The target was a hydroxymyristoyl-ACP dehydratase from Pseudomonadota, possibly a single domain of the full protein. Its binding site combined a stretch of helix, a strand and neighboring loops, and the binder was a 124-residue nanobody. Nothing was tested at the bench: all structures and effects on binding came from a model's predictions.

Target sequence: MLMTRGALTDLIPHAGTMCLLDGVLSWDRNRIRCIARSHRDPDNPLRHAGRLAALCGVEYASQAMAVHGGLTGGGTRPAAGYLASLRDLACRVERLDDLVDDLIIEAENLTGEGSRVIYAFSVTAAGRELLNGRAAVVIDAGIADLGAA

Starting nanobody: QVQLQESGGGLVQPGGSLRLSCAASGRSDIVLVMGWFRQAPGKGREFVASIMVANGGTDYTDSVKGRFTISRDNAKNTMYLQMNNLKPEDTATYYCARRAQLLNVRNEELYVHWGQGTQVTVSS

Predicted complex (target, then binder):
């Protein structure tokens, strides 16, 4: 484990139960691999009627992209500015809260154009792909949700 | 590029009802939350209601709970706001908005697609 949850809160604005990730397993300039256990947490803020819908995995991917932006930008977090679009989303399960295995979240920077960066992402558990897709993130220097503190 | 268009606004007496619609056209990116905001003259835009695509979970500002109902029709790619028992303080321009992020649904800064607005006027 390269980073734990405590260190993640220095890179993204999400705190408490709003931080869905538990750590970073590996990263480089183009990709990041994170681990999460919060899908089993009954206090997960994305739960509705006791269930965590599988599409909520997109928020896990969004936070992984934000962490990656913080790591590659040396404290600047352009990728966590905002998620502009989702494409090619494939979802193979209905819910995440009944999975006993940890979630593995992967995100890979495919290309950037101006202030717009494209990531491919996936969420897996025990080698089983739960969802994957592509996200466009708009980079906006100095955005409040990442803070420059 | 997605375009959002609101309709169904108008002039109505106190106690009346209106149903707002928000239709999306153009290239349809995937969104996970849809919402309604409103802005009265001289005031900031405020959150009214939101609905999560994945599970139908809703959130409402306190002043509209029990009177307004947000819903959507996936087949028509349309979101609705049913407004009952309308009051003069509901007078505003109503905007629909959509986003891909799931948390902090009341924060207007995280909504990436906005409609042009429809006027609702509640007056005798």

Residues are numbered sequentially along each chain, without an antibody numbering scheme. At the start, the nanobody's CDR1 loop lay against target Ser85, Leu86 and Arg87, CDR2 met His48 and Leu55, and CDR3 reached from Tyr82 and Leu83 across Glu59 to Met18 and Leu46. Every replacement was made in the nanobody, and each variant was compared with its parent, the best design up to that point.

## Variant 1: positions 100 and 101

The first variant combined p.Ala100Val and p.Gln101Gly in CDR3. Ala100 had rested on target Leu83 and Leu86, and Gln101 on Leu83. The pair was computed to be favorable and became the parent. Val100 added target Ser85 to its contacts, while Gly101 only grazed Glu59 and Leu83. Valine may have covered the leucine-rich strand better, or glycine may have relieved crowding; the two effects were not separated.

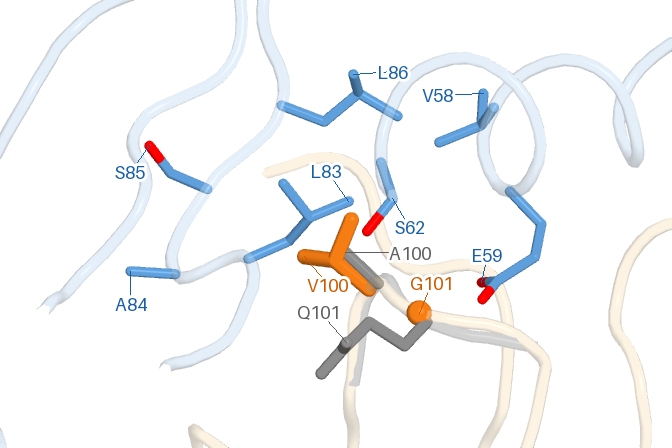
Replacements p.Ala100Val and p.Gln101Gly near target Glu59, Leu83, Ser85 and Leu86, with old side chains gray, new ones orange and target residues blue. Dashes in these pictures mark polar contacts in a single prediction; the text counts only contacts that most of the models share.

## Variant 2: position 52

In CDR2, p.Met52Arg replaced a methionine that only brushed target Leu46. Computed binding went down, and the parent was kept. Arg52 lay against Leu46 and hydrogen-bonded to its backbone, so the contacts alone did not explain the decline. In this setting, the bond may not have repaid the cost of drawing a charged group out of water.

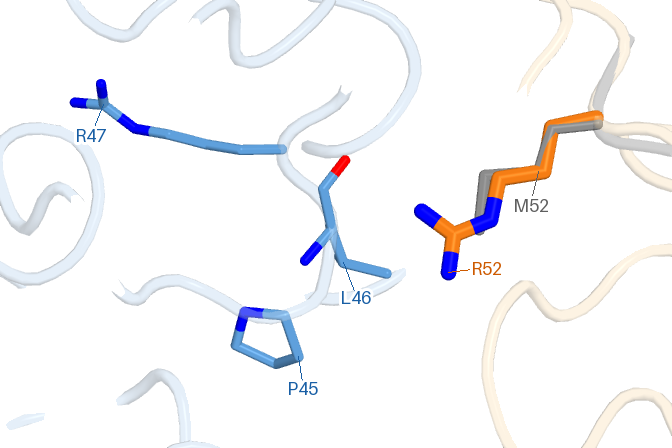
Replacement p.Met52Arg beside target Pro45, Leu46 and Arg47.

## Variant 3: positions 100 and 103

Next came p.Val100Thr with p.Leu103Met. Val100 had covered target Leu83, Ser85 and Leu86, while Leu103 had touched Met18, Pro45, Leu46 and Glu59. The modelled interaction got weaker, and neither was retained. Thr100 formed a hydrogen bond to the target's Leu83 backbone but lost Leu86, and Met103 lost Pro45. Reduced nonpolar contact at either position could have outweighed the new bond.

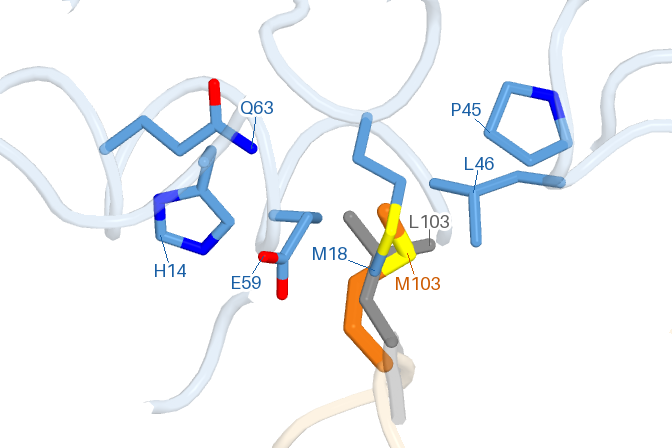
Replacement p.Leu103Met among target Met18, Pro45, Leu46 and Glu59.

## Variant 4: positions 54 and 56

Two aspartates entered CDR2 through p.Ala54Asp and p.Gly56Asp. Ala54 had sat on target Leu55, and Gly56 had skimmed His48. The combination was predicted to be deleterious and was dropped. Asp54 stayed on Leu55, while Asp56 found no stable partner. A carboxylate against a leucine gives up water without gaining a polar partner, which may have contributed.

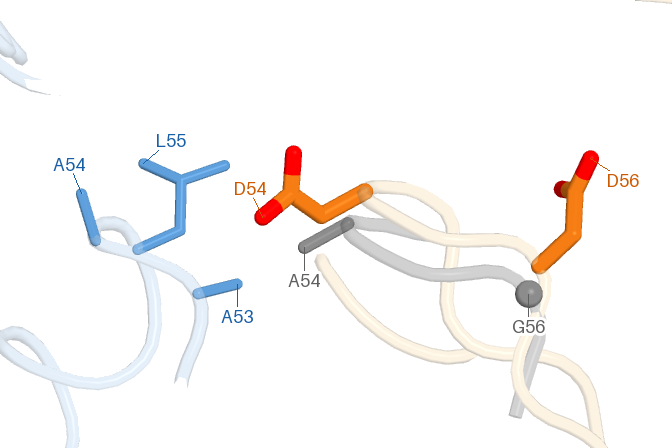
Replacements p.Ala54Asp and p.Gly56Asp, shown with target Ala53, Ala54 and Leu55.

## Variant 5: position 30

In CDR1, p.Ile30Gly removed a side chain that had leaned on target Leu86. This was expected to hurt greatly, so isoleucine stayed. The variant could not be placed on the target with confidence, leaving no contacts to interpret. Ile30 probably supplied a hydrophobic anchor, and glycine may also have loosened the loop.

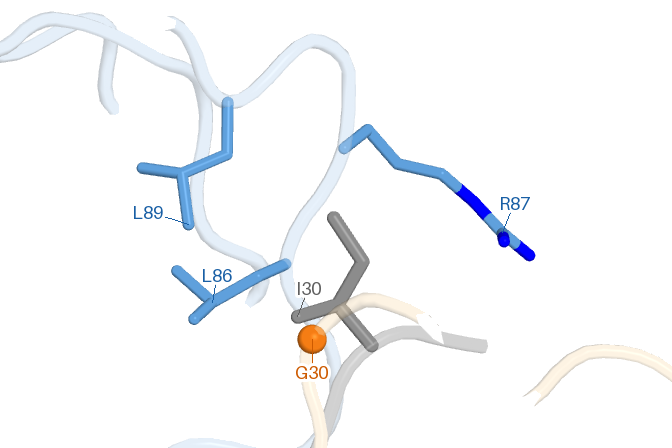
Replacement p.Ile30Gly near target Leu86, Arg87 and Leu89.

## Variant 6: positions 54 and 103

This variant introduced two aromatic rings, p.Ala54Phe and p.Leu103Tyr. Ala54 had reached only target Leu55, whereas Leu103 had met Met18, Pro45, Leu46 and Glu59. The modelled interaction got stronger, making this the new parent.

Phe54 spread across target Ala53, Leu55 and Cys56. Tyr103 lay against Pro13, His14 and Met18, with a backbone hydrogen bond to Glu59. Nanobody Asn55 also gained a hydrogen bond from its backbone to target His48. The rings plausibly filled space that the smaller residues had left open, although this variant could not divide the credit.

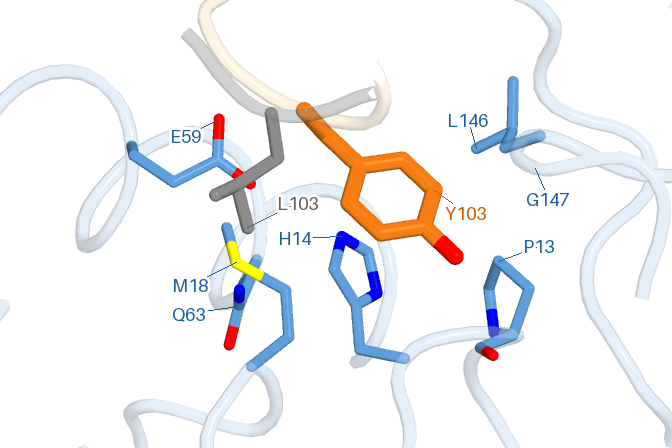
Replacement p.Leu103Tyr near target Pro13, His14, Met18 and Glu59.

## Variant 7: positions 55 and 112

Here p.Asn55His accompanied p.Val112Phe. Asn55 had both packed against target His48 and bonded to it through its own backbone, and Val112 had touched Tyr82. The pair was computed to be unfavorable and was set aside. Both new residues kept their neighbors, but His55 lacked the hydrogen bond. That loss may have mattered, as might the extra bulk of Phe112, which reached no new partner.

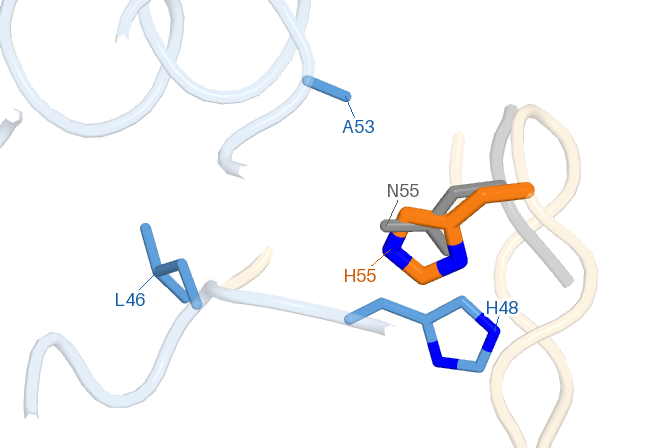
Replacement p.Asn55His beside target Leu46, His48 and Ala53.

## Variant 8: positions 101 and 110

Within CDR3, p.Gly101Trp was paired with p.Leu110Ile. Gly101 had made only glancing contact with target Leu83, and Leu110 had rested on Tyr82 and Ile143. Computed binding went down sharply, and the parent stood. No reliable bound arrangement emerged. Tryptophan was the likelier cause, since it put the largest side chain where there had been none, but neither replacement was tried alone.

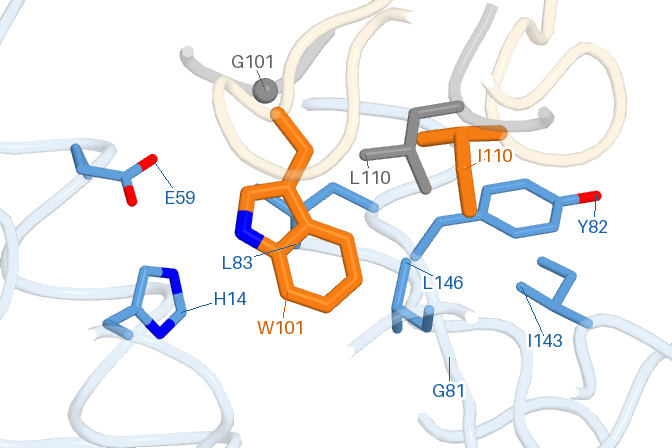
Replacements p.Gly101Trp and p.Leu110Ile, with target Glu59, Tyr82, Leu83 and Ile143.

## Variant 9: position 52

The replacement p.Met52Arg was tried again, now in the parent carrying Phe54 and Tyr103, where Met52 still just grazed target Leu46. It was predicted to be neutral and was not adopted. Arg52 made the same contact and hydrogen bond with Leu46 as in variant 2. The differing outcomes suggested that its value depended on its surroundings, though its own contacts did not show how.

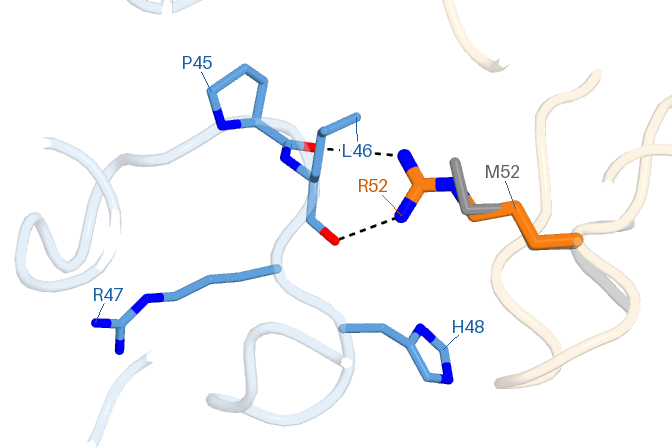
Replacement p.Met52Arg alongside target Leu46, Arg47 and His48.

## Variant 10: position 102

With p.Leu102Phe, a ring replaced the CDR3 leucine nestled among target Leu46, Cys56 and Glu59. The change was predicted to be strongly deleterious, and leucine remained. Phe102 touched the same residues, so no lost partner accounted for the result. The space may have suited a branched aliphatic side chain better than a larger, rigid ring.

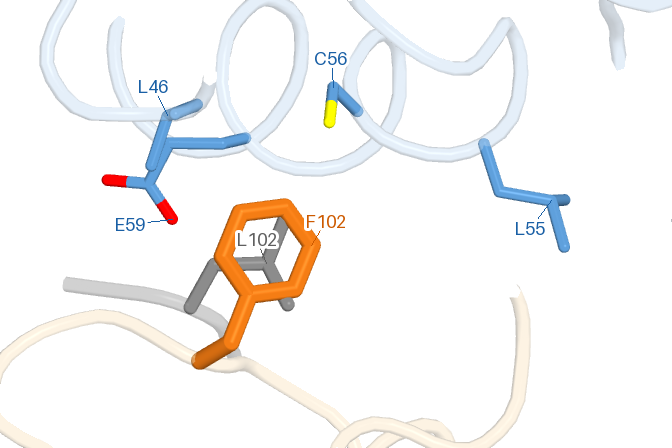
Replacement p.Leu102Phe among target Leu46, Leu55, Cys56 and Glu59.

## Variant 11: positions 55 and 57

In CDR2, p.Asn55Tyr came with p.Gly57Asn. Asn55 had held its contact and backbone hydrogen bond with target His48, which Gly57 scarcely reached. Together they were expected to hurt, and both were discarded.

Tyr55 kept the bond and extended to target Arg51 and Ala53, while Asn57 settled against His48. Nanobody Asn104 even gained a hydrogen bond to the target's Leu146 backbone. These additions left the decline unexplained; strain from losing a flexible glycine was one possibility.

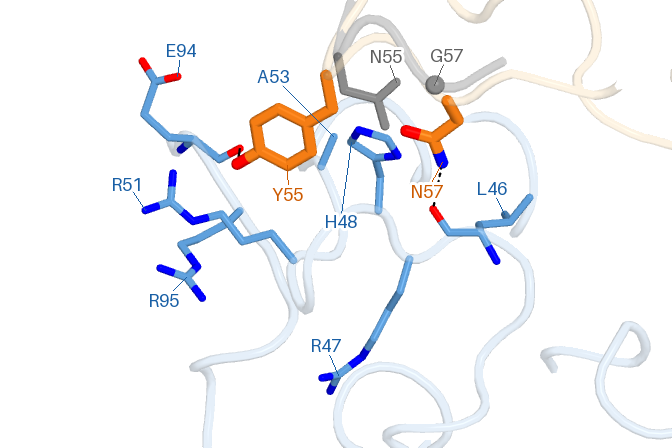
Replacements p.Asn55Tyr and p.Gly57Asn near target His48, Arg51 and Ala53.

## Variant 12: position 110

On its own, p.Leu110Val shortened the CDR3 side chain lying on target Tyr82 and Ile143. Computed binding went up, and this variant became the parent.

Val110 kept both partners, and the gains appeared elsewhere. Nanobody Asn104 hydrogen-bonded to the backbone of target Ala144 and Leu146, and nanobody Asn107 packed against Leu146. The smaller side chain may have let CDR3 and the target's C-terminal tail settle closer together.

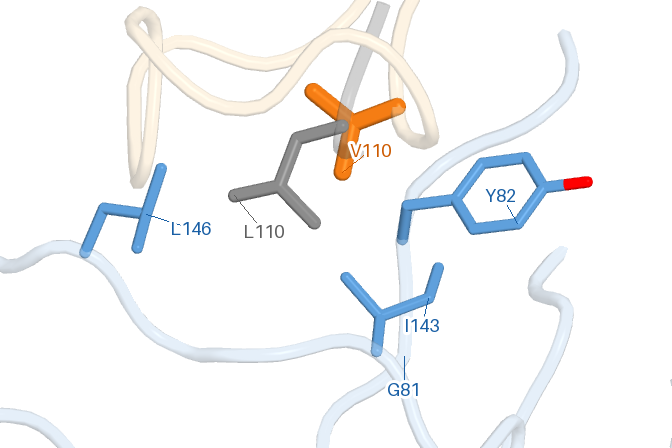
Replacement p.Leu110Val beside target Tyr82, Ile143 and Leu146.

## Variant 13: positions 100 and 104

This time p.Val100Thr was joined by p.Asn104Arg. Val100 had lain on target Leu83, Ser85 and Leu86; Asn104 had touched Asp145 and bonded to the backbone of Ala144 and Leu146. The modelled interaction got much weaker, and the parent was unchanged.

Thr100 again bonded to the target's Leu83 backbone, while Arg104 left the tail for Pro13. Nanobody Tyr103 lost its hold on target Asp145, and Asn107 its bond to the Ala144 backbone. Arginine was probably too long to stand in for asparagine in this network, though threonine may have shared the blame.

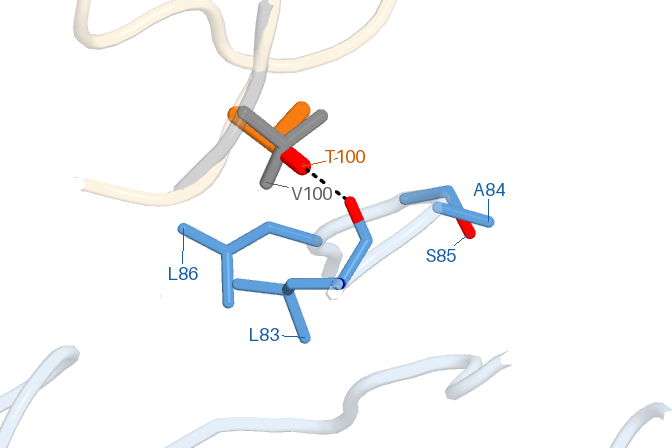
Replacement p.Val100Thr against target Leu83, Ala84, Ser85 and Leu86.

## Variant 14: positions 54 and 56

The next pair was p.Phe54Ile and p.Gly56Ser. Phe54 had spanned target Ala53, Leu55 and Cys56, while Gly56 sat at the fringe of His48. The result was computed to be highly unfavorable, and neither was kept. Ile54 lost Cys56, and Ser56 added nothing. Farther away, nanobody Tyr103 lost target Asp145 and Asn104 lost its bond to Ala144, suggesting that changes in CDR2 could shift how CDR3 was seated.

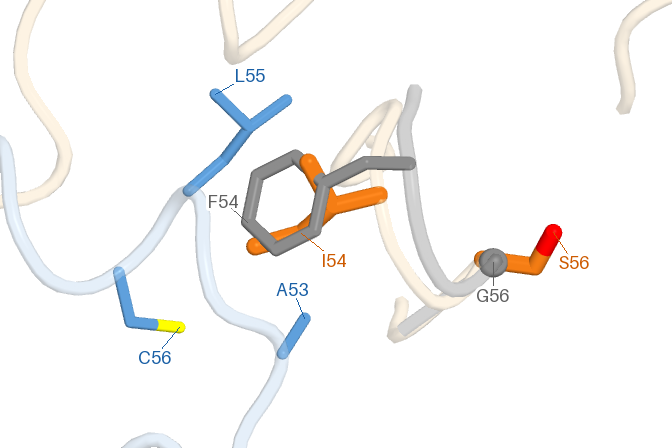
Replacements p.Phe54Ile and p.Gly56Ser, with target Ala53, Leu55 and Cys56.

## Variant 15: position 103

The reversion p.Tyr103Leu restored the starting residue. In this parent, Tyr103 had packed against target His14, Met18 and Asp145 and hydrogen-bonded to Asp145. Computed binding went down steeply, so tyrosine was retained.

Leu103 lay on target Leu46 and Glu59 instead, and nanobody Asn104 and Asn107 both lost their bonds to the target's Ala144 backbone. This single replacement isolated the importance of Tyr103, whose ring and hydroxyl apparently helped hold the tail against CDR3.

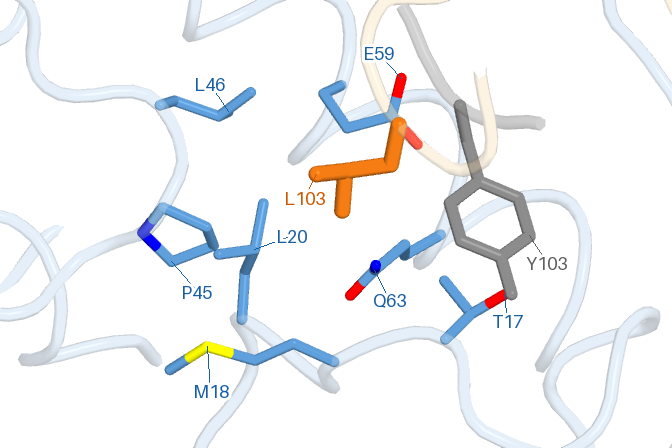
Replacement p.Tyr103Leu near target Met18, Leu46 and Glu59.

## Variant 16: positions 54 and 102

Polar side chains arrived through p.Phe54Ser and p.Leu102Gln. Phe54 had covered target Ala53, Leu55 and Cys56, and Leu102 had met Cys56 and Glu59. The pair was predicted to be deleterious and went no further.

Ser54 kept only target Leu55. Gln102 hydrogen-bonded to Glu59 and the Leu55 backbone, and nanobody Arg99 gained a salt bridge to target Asp145. However, neither new residue touched Cys56, and nanobody Asn55, Tyr103 and Asn104 each lost a hydrogen bond. The new polar contacts seemingly offered too little in exchange.

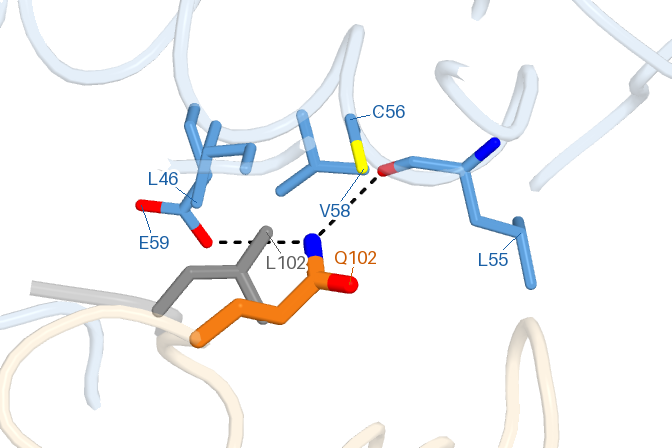
Replacement p.Leu102Gln beside target Leu55, Cys56 and Glu59.

## Variant 17: positions 27 and 52

In this variant, p.Arg27Ile in CDR1 accompanied p.Met52Arg. Arg27 had no lasting contact with the target, and Met52 only brushed target Leu46. The combination was predicted to be beneficial and was carried forward.

Ile27 made no lasting contact either, but Arg52 now hydrogen-bonded to the backbone of both target Leu46 and Ala149. Nanobody Tyr103 gained target Gly147 and Ala148, and Asn104 formed a backbone-to-backbone bond with Ala148, although Val112 lost target Ala84. Arginine may have become useful once the tail lay within reach. An indirect contribution from Ile27 could not be excluded.

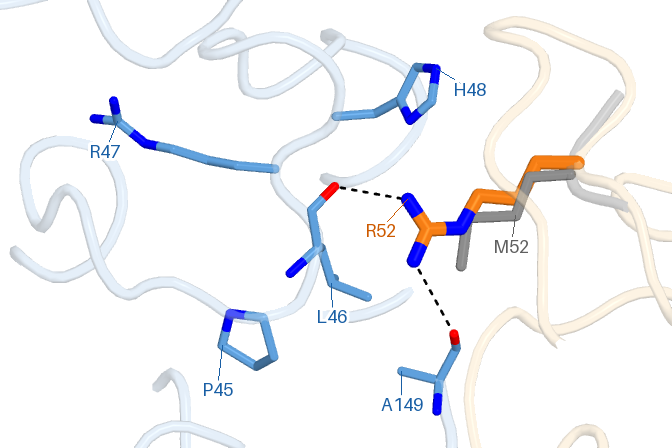
Replacement p.Met52Arg near target Leu46, His48 and Ala149.

## The resulting design

Variant 17 was the best overall, with a confidently modelled interface and far stronger predicted binding than the starting nanobody. It carried p.Arg27Ile, p.Met52Arg, p.Ala54Phe, p.Ala100Val, p.Gln101Gly, p.Leu103Tyr and p.Leu110Val.

Final nanobody: QVQLQESGGGLVQPGGSLRLSCAASGISDIVLVMGWFRQAPGKGREFVASIRVFNGGTDYTDSVKGRFTISRDNAKNTMYLQMNNLKPEDTATYYCARRVGLYNVRNEEVYVHWGQGTQVTVSS

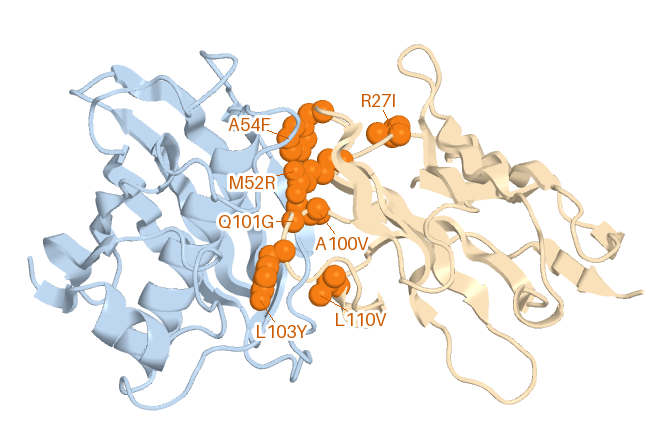
The whole final complex, with the target pale blue, the nanobody pale orange and side chains that differ from the start as orange spheres.

The predictions favored well-fitted nonpolar side chains on the target's strand and helix: nanobody Ile30 and Val100 around target Leu86, and nanobody Phe54 and Leu102 around target Cys56. Along the tail, they favored tyrosine at nanobody position 103 to engage target Asp145, asparagines at 104 and 107 to bond to the target backbone, and a compact valine at 110. Arg52 was favored only in the last setting, alongside Ile27, where it linked target Leu46 to Ala149.

Single replacements argued against glycine at nanobody position 30, phenylalanine at 102 and leucine at 103. Paired replacements argued, less directly, against bulk at 101, threonine at 100, arginine at 104, smaller or polar residues at 54, and replacing Asn55 or the glycines at 56 and 57. Above all, the predictions favored keeping the hydrophobic contacts and the tail's hydrogen bonds together, and disfavored giving up either for a new polar contact.